Substitutions in a minibinder against a Kurthia PH domain protein

The target is a bacterial PH domain protein from Kurthia.

Target sequence: MDIYAQEALYKTLLPHEKIEYSLNGLHADEKMNRLFKCSTLVAATTEHIYLCMTDDESYQIRSISYEQIEAIYQRNRVLSGREIIILTKNKRYSISHIEEANLHHFMQFVQSAWKKKSAYRLFQEQESEETGA

Starting binder sequence: NLERRIERVDRLLREAIAEAGLPPVRSAEVVDKGDGVTDLQMVYSPALEIVPEFRGRHLDISLVNLNYDDESQRITDALEPRLRAIAERINAE

Predicted starting complex, target first:
């Protein structure tokens, strides 16, 4: 990963936000030519998943809040390699060619963070029903 | 023919799971994904799916992990080499 792209990512973080886990992979814009897969740093915090996409001369950083995520999961193809998929209302992100050994721990972290955002609302609703009965 | 290949992969996968000493898959469904792609979507548990993916004569097998606990990881680690061997065998024919 380009050191300048990492520095730009750190500038994008919210105050007190820290990168807890990160991965490297390839991401392609599905609306454009499939041959333009970009080297991508996938960085997870307690609030967001950041995609830092780099090419020869530039980078783009995309922030995905856990509230936007409808599903996030890992797909390990036994012949083709490891991939993570992030589904939001408007877009499907696929990051492929992930070789890092920490993919499992990354997924545990992001799934936990995502479920905490969802569970807080459900917990409040369940707590109201129990106390109201 | 595709139907026969699906039936054979279904059988081989169930045998591999049993040989690993694991409980059987809970359900399976053939799903036409379009564009010449067909999946045999096998639900192993609420947290783990096993999905042979057929594109023409090519087979790859996906493990889809939804829960990421240590048990699911252990099962995935136990199955991956067996599933890779099945995919390699089928593709070599």
């Amino acid at each position: 990963m380009d050191i300048y792209a990492q520095e730009a990512l750190y500038k994008t973080l919210l105050p007190h936000e820290k990168i807890e886990y990160s991965l490297n992979g390839l991401h392609a814009d599905e609306k454009m030519n499939r041959l333009f897969k970009c080297s991508t740093l996938v960085a997870a915090t307690t609030e967001h998943i950041y995609l830092c996409m780099t090419d020869d001369e530039s980078y783009q950083i995309r922030s995905i809040s856990y509230e936007q995520i409808e599903a996030i999961y890992q797909r390990n193809r036994v012949l083709s390699g490891r991939e993570i998929i992030i589904l939001t209302k408007n877009k499907r992100y696929s990051i492929s060619h992930i070789e890092e050994a920490n993919l499992h721990h990354f997924m545990q972290f992001v799934q936990s963070a995502w479920k905490k955002k969802s569970a807080y609302r459900l917990f409040q609703e369940q707590e109201s029903e129990e106390t109201g009965a | 023919n595709l139907e026969r290949r699906i039936e054979r992969v279904d059988r081989l996968l169930r045998e591999a799971i049993a040989e690993a000493g694991l409980p059987p898959v809970r359900s399976a469904e053939v799903v036409d994904k379009g564009d010449g792609v067909t999946d045999l979507q096998m639900v192993y548990s609420p947290a783990l799916e096993i999905v042979p993916e057929f594109r023409g004569r090519h087979l790859d097998i996906s493990l889809v992990n939804l829960n990421y606990d240590d048990e699911s990881q252990r099962i995935t680690d136990a199955l991956e080499p067996r599933l890779r061997a099945i995919a390699e065998r089928i593709n070599a024919e």

Every structure and every effect on binding described here is a computed prediction, not a measurement.

What does S62Q, in the binder's fourth strand, do to the starting design? The predicted effect is neutral. Ser62 rests against target Arg75, while glutamine also hydrogen bonds to that arginine and reaches target Arg77. The extra contacts bring no clear benefit, and the starting design remains the baseline.

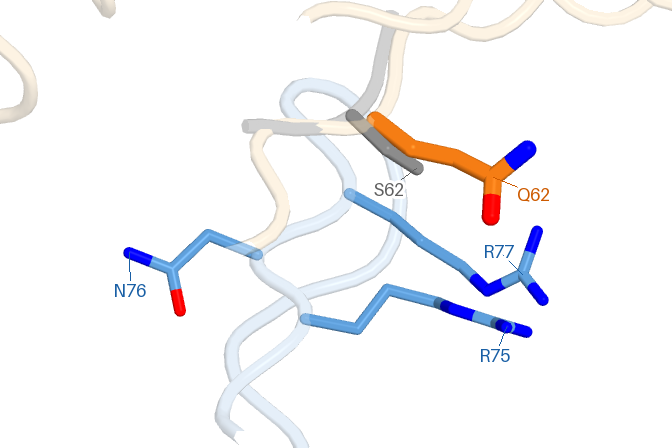
S62Q beside target Arg75, Asn76 and Arg77, with the old side chain in gray, the new one in orange and target residues in blue. Only one of the repeated predictions is pictured each time, with dashes for its possible hydrogen bonds; the description keeps to bonds found in a majority of the models.

How does D60T, in the same strand, compare? This mutant is a poorer predicted binder and is set aside. Asp60 lies against target Arg77 and Leu79 and hydrogen bonds to the target backbone at Val78, Leu79 and Ser80, as well as to the Ser80 side chain. Threonine holds none of these contacts, and binder Glu53 loses its salt bridge to target Arg77. A carboxylate can accept several hydrogen bonds at once, which probably suits this loop better than a lone hydroxyl.

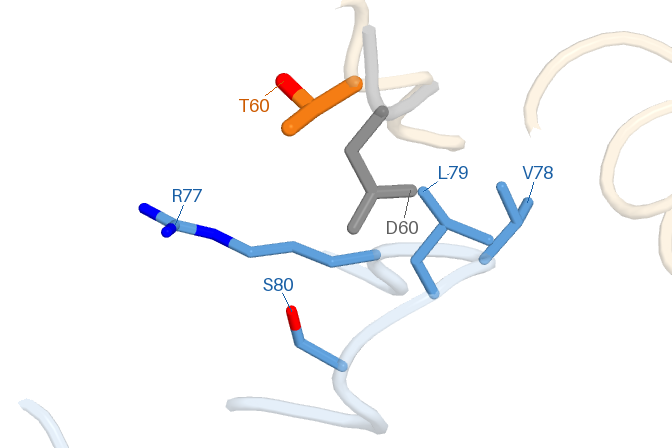
D60T beside target Arg77, Val78, Leu79 and Ser80.

What follows from L63P, also in the fourth strand? It is predicted to be severely damaging, so the baseline stands. Leu63 pairs its backbone with that of target Asn76, whereas the mutant cannot be placed reliably on the target. Proline lacks an amide hydrogen and restricts the backbone, so it likely disrupts the pairing of the two strands.

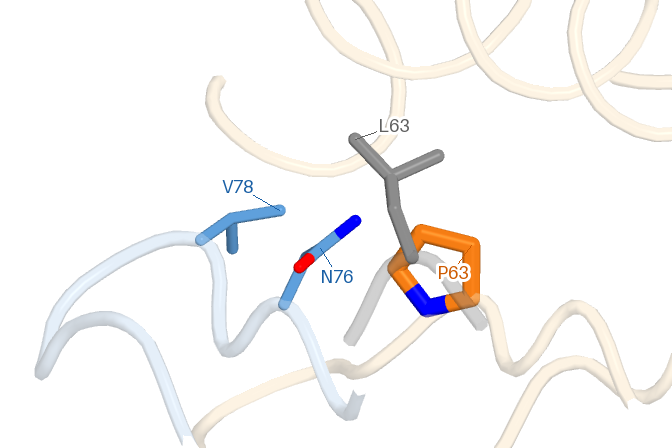
L63P near target Asn76 and Val78.

How does the binder fare with the bulky substitution D60W? It is far inferior by the score, and Asp60 stays. Where aspartate bonds to the target's loop, tryptophan only grazes target Arg77, and binder Asn67 loses its hydrogen bond to target Lys115. A large aromatic ring appears unable to replace a compact hydrogen bond acceptor here.

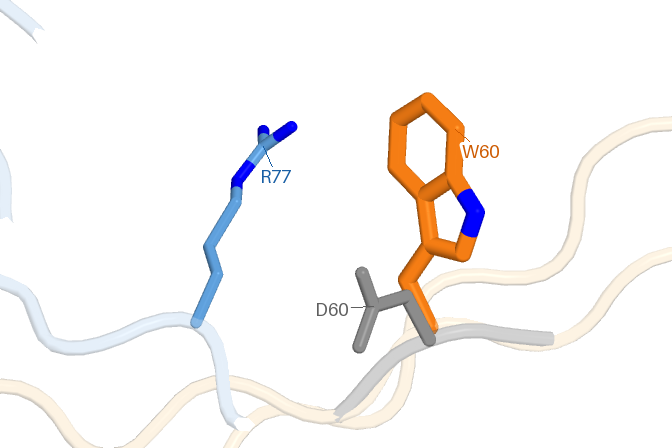
D60W near target Arg77, with the old binder laid onto the new pose.

What happens when D60A is combined with E80D, in the binder's second helix? The predicted effect is strongly negative, and neither is kept. No dependable binding arrangement emerges, so new contacts cannot be read. Binder Glu80 only brushes target Asn76 and Val78 in the baseline, making the missing Asp60 carboxylate the likelier cause, although this mutant does not separate the two.

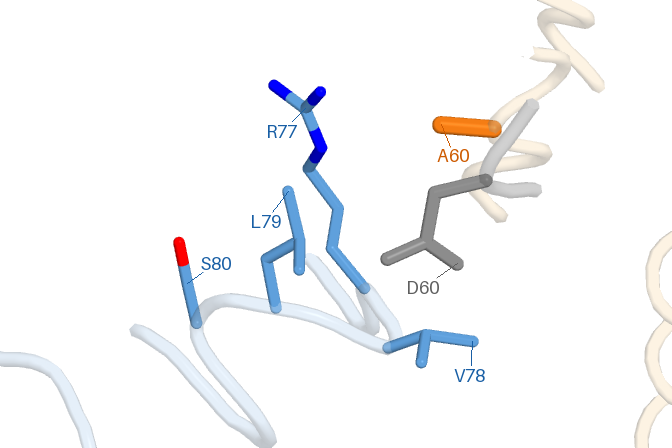
D60A with target Arg77, Val78, Leu79 and Ser80.

What comes of pairing D69N, in the loop after the fourth strand, with L83F, in the second helix? The mutant is a better predicted binder and becomes the baseline. Asp69 has marginal contact with target His104 and Gln108, and asparagine has no lasting partner. Binder residue 83 skims target Val78 as either leucine or phenylalanine. Binder Tyr68 settles against target His104 but gives up hydrogen bonds to target Gln74 and Gln108. These contacts do not explain the gain, and neither substitution can be credited alone.

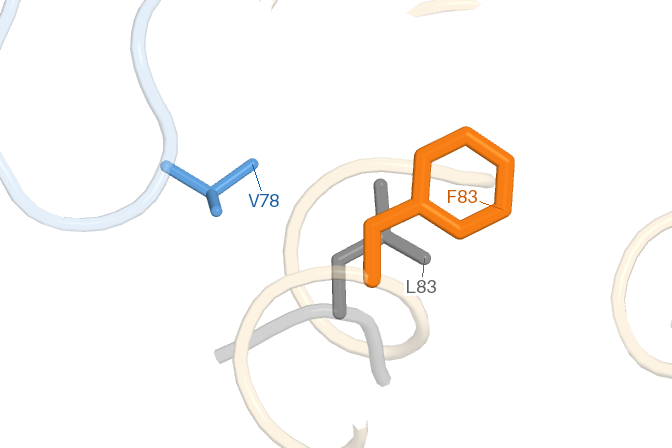
L83F near target Val78.

Do H58F and S62A, both in the fourth strand, alter the prediction? The mutant is about level by the score and is not carried forward. Phenylalanine leans on target Leu79, which histidine hardly reaches, and alanine keeps serine's contact with target Arg75. The added hydrophobic contact yields no evident advantage in this pair.

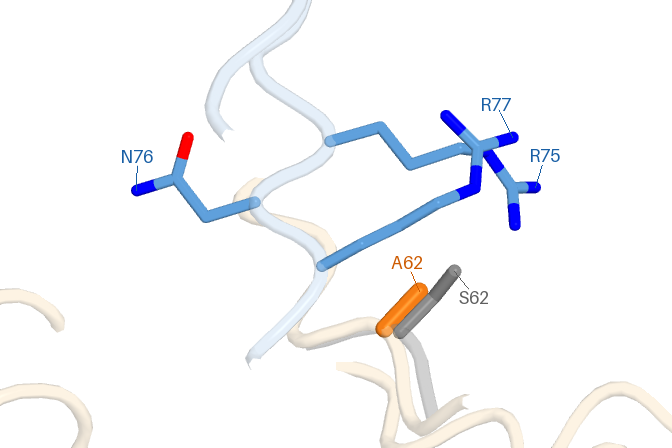
S62A beside target Arg75, Asn76 and Arg77.

What is the effect of N65M, at the end of the fourth strand? It is predicted to be advantageous and joins the baseline. Asn65 makes a backbone hydrogen bond with target Gln74. Methionine preserves it and also lays its side chain against Gln74. The longer, flexible side chain plausibly buries more surface without disturbing the strand pairing.

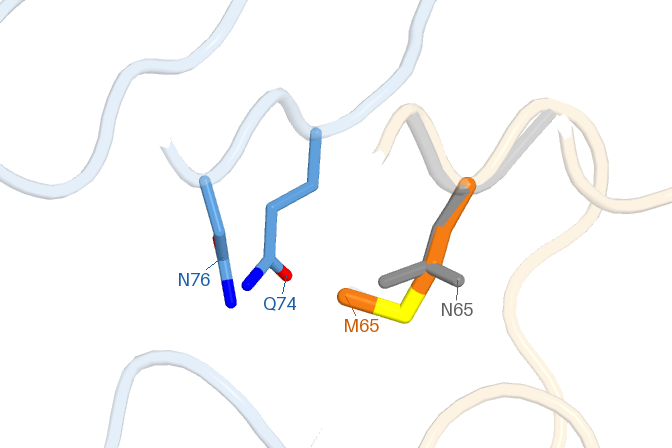
N65M with target Gln74 and Asn76.

How does N67D, in the adjoining binder loop, perform? It is predicted to be tolerated, without a gain, so Asn67 stays. Its hydrogen bond to target Lys115 becomes a salt bridge. The added attraction may be offset by the cost of drawing water away from a charged group.

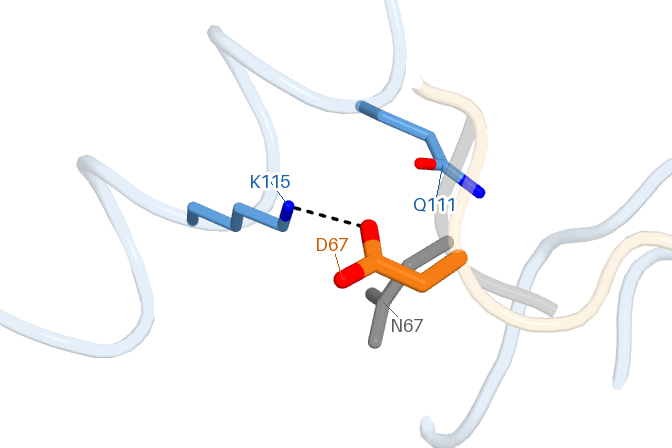
N67D near target Gln111 and Lys115.

Does Q41E, in the binder's second strand, make a difference? Predicted binding is essentially unchanged, and the baseline holds. Neither glutamine nor glutamate has a persistent partner on the target. Binder Asn67 loses its hydrogen bond to target Lys115 at no apparent cost, suggesting that this bond contributes little.

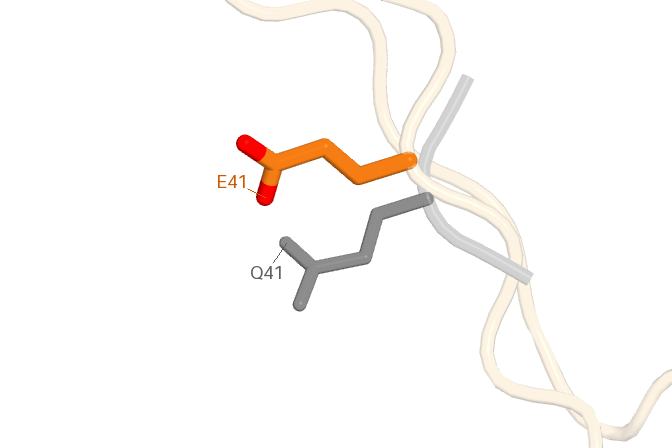
Q41E, with no target residue close enough to be drawn.

What do S62E and V64F do together in the fourth strand? The mutant is inferior by the score and is dropped. Glutamate replaces serine's simple contact with target Arg75 by salt bridges to Arg75 and Arg77. Phenylalanine, however, loses valine's hold on target Tyr73 and Arg75. Binder Met65 also loses its backbone bond and packing with target Gln74, and binder Leu66 leaves target Tyr73. The larger ring may pry this end of the strand away, though V64F is not tested alone.

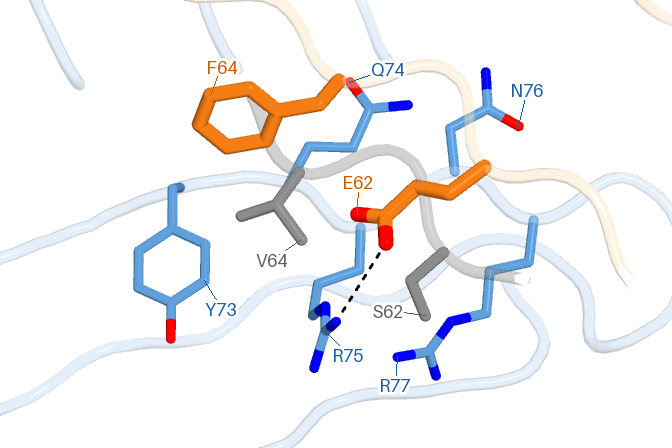
S62E and V64F along the target strand from Tyr73 to Arg77.

Where does Q73H, in the binder's second helix, leave the design? It is a comparable predicted binder, and the substitution is not adopted. Histidine sits against target His104, which glutamine touches only lightly in this baseline, and binder Glu80 gains a salt bridge to target Arg82. Again, additional contacts need not improve the prediction.

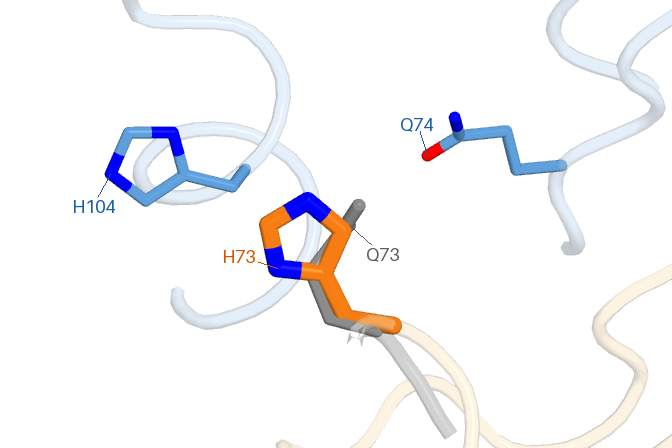
Q73H near target Gln74 and His104.

What results from R84F, farther along that helix? The predicted effect is negligible, so Arg84 remains. Arginine lies against target Val78 and hydrogen bonds to its backbone. Phenylalanine cannot form that bond but covers both Val78 and Leu79 of the target, perhaps an even trade of polar for hydrophobic contact.

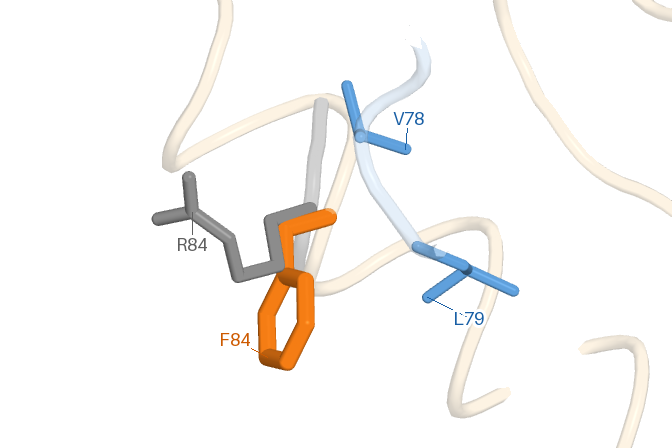
R84F beside target Val78 and Leu79.

How does the design respond to L66R, just past the fourth strand? The substitution is predicted to be tolerated but does not enter the baseline. Both residues rest on target Tyr73 and hydrogen bond through their backbone to target Gln111. The hydrocarbon stem of arginine probably stands in for leucine.

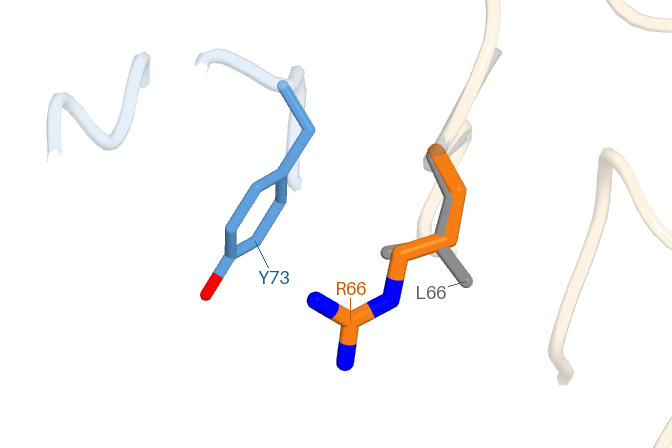
L66R next to target Tyr73.

What about E80F, in the second helix? This mutant is a poorer predicted binder, and Glu80 is retained. In the current baseline, glutamate lies against target Asn76 and hydrogen bonds to it. Phenylalanine contacts target Val78 instead. That nonpolar contact apparently fails to make up for leaving the asparagine without its polar partner.

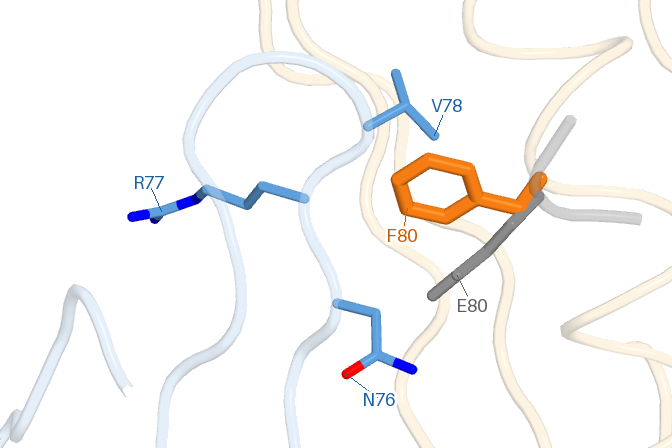
E80F with target Asn76, Arg77 and Val78.

How does Y68V, in the loop before the second helix, turn out? It is superior by the score and becomes the baseline. Tyrosine hydrogen bonds to target His104 and lies across His104, Met107 and Gln108 of the target helix. Valine nestles against target Met107 and Gln111 and keeps the backbone hydrogen bond to Gln111. Binder Gln73 now meets target His104, while binder Glu53 loses its salt bridge to target Arg77. A compact hydrophobic side chain may let the loop fit the helix more comfortably.

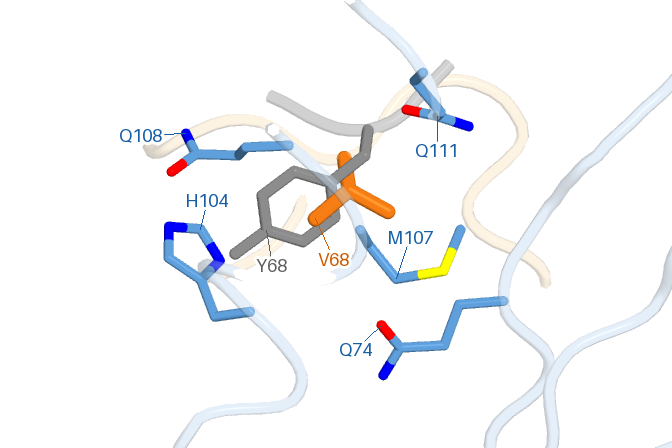
Y68V among target Gln74, His104, Met107, Gln108 and Gln111.

What does S62A do on its own in the fourth strand? The mutant is equivalent by the score, so serine stays. Both side chains touch target Arg75, and renewed contacts from binder Glu53 and Asp60 to target Arg77 bring no clear gain. The serine hydroxyl seems dispensable, consistent with the earlier pairing with H58F.

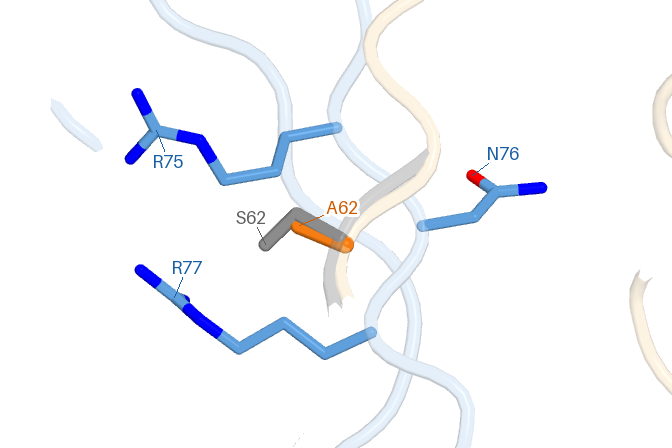
S62A with target Arg75, Asn76 and Arg77.

The best design overall carries N65M, Y68V, D69N and L83F. It is a far better predicted binder than the starting design, and its interface is modelled with confidence.

Final binder sequence: NLERRIERVDRLLREAIAEAGLPPVRSAEVVDKGDGVTDLQMVYSPALEIVPEFRGRHLDISLVMLNVNDESQRITDALEPRFRAIAERINAE

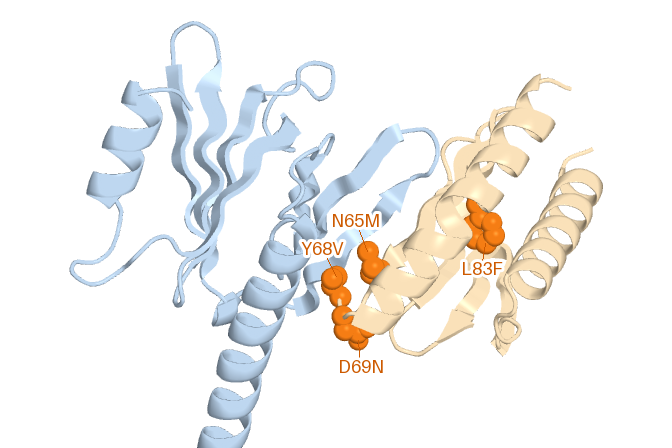
The whole final complex, with the target in pale blue, the binder in pale orange and side chains that differ from the start as orange spheres.

Against this target, the predictions favor an intact strand pairing, in which binder Ile61, Leu63 and Met65 bond backbone to backbone with target Val78, Asn76 and Gln74. At one end they favor aspartate at binder position 60, gripping the target from Val78 to Ser80. Toward the other they favor methionine at 65 against target Gln74, and a small hydrophobic residue such as valine at 68 against target Met107 and Gln111. Binder Val64 beside target Tyr73 and binder Glu80 beside target Asn76 appear worth keeping, while Asn69 and Phe83 are supported only as a pair.

Binder positions 41, 62, 66, 67, 73 and 84 accept the single substitutions tried, with little change in predicted binding even when contacts are added. The predictions argue against replacing Asp60, putting proline in the pairing strand or placing phenylalanine at 80, and, less certainly, against a bulky ring at 64.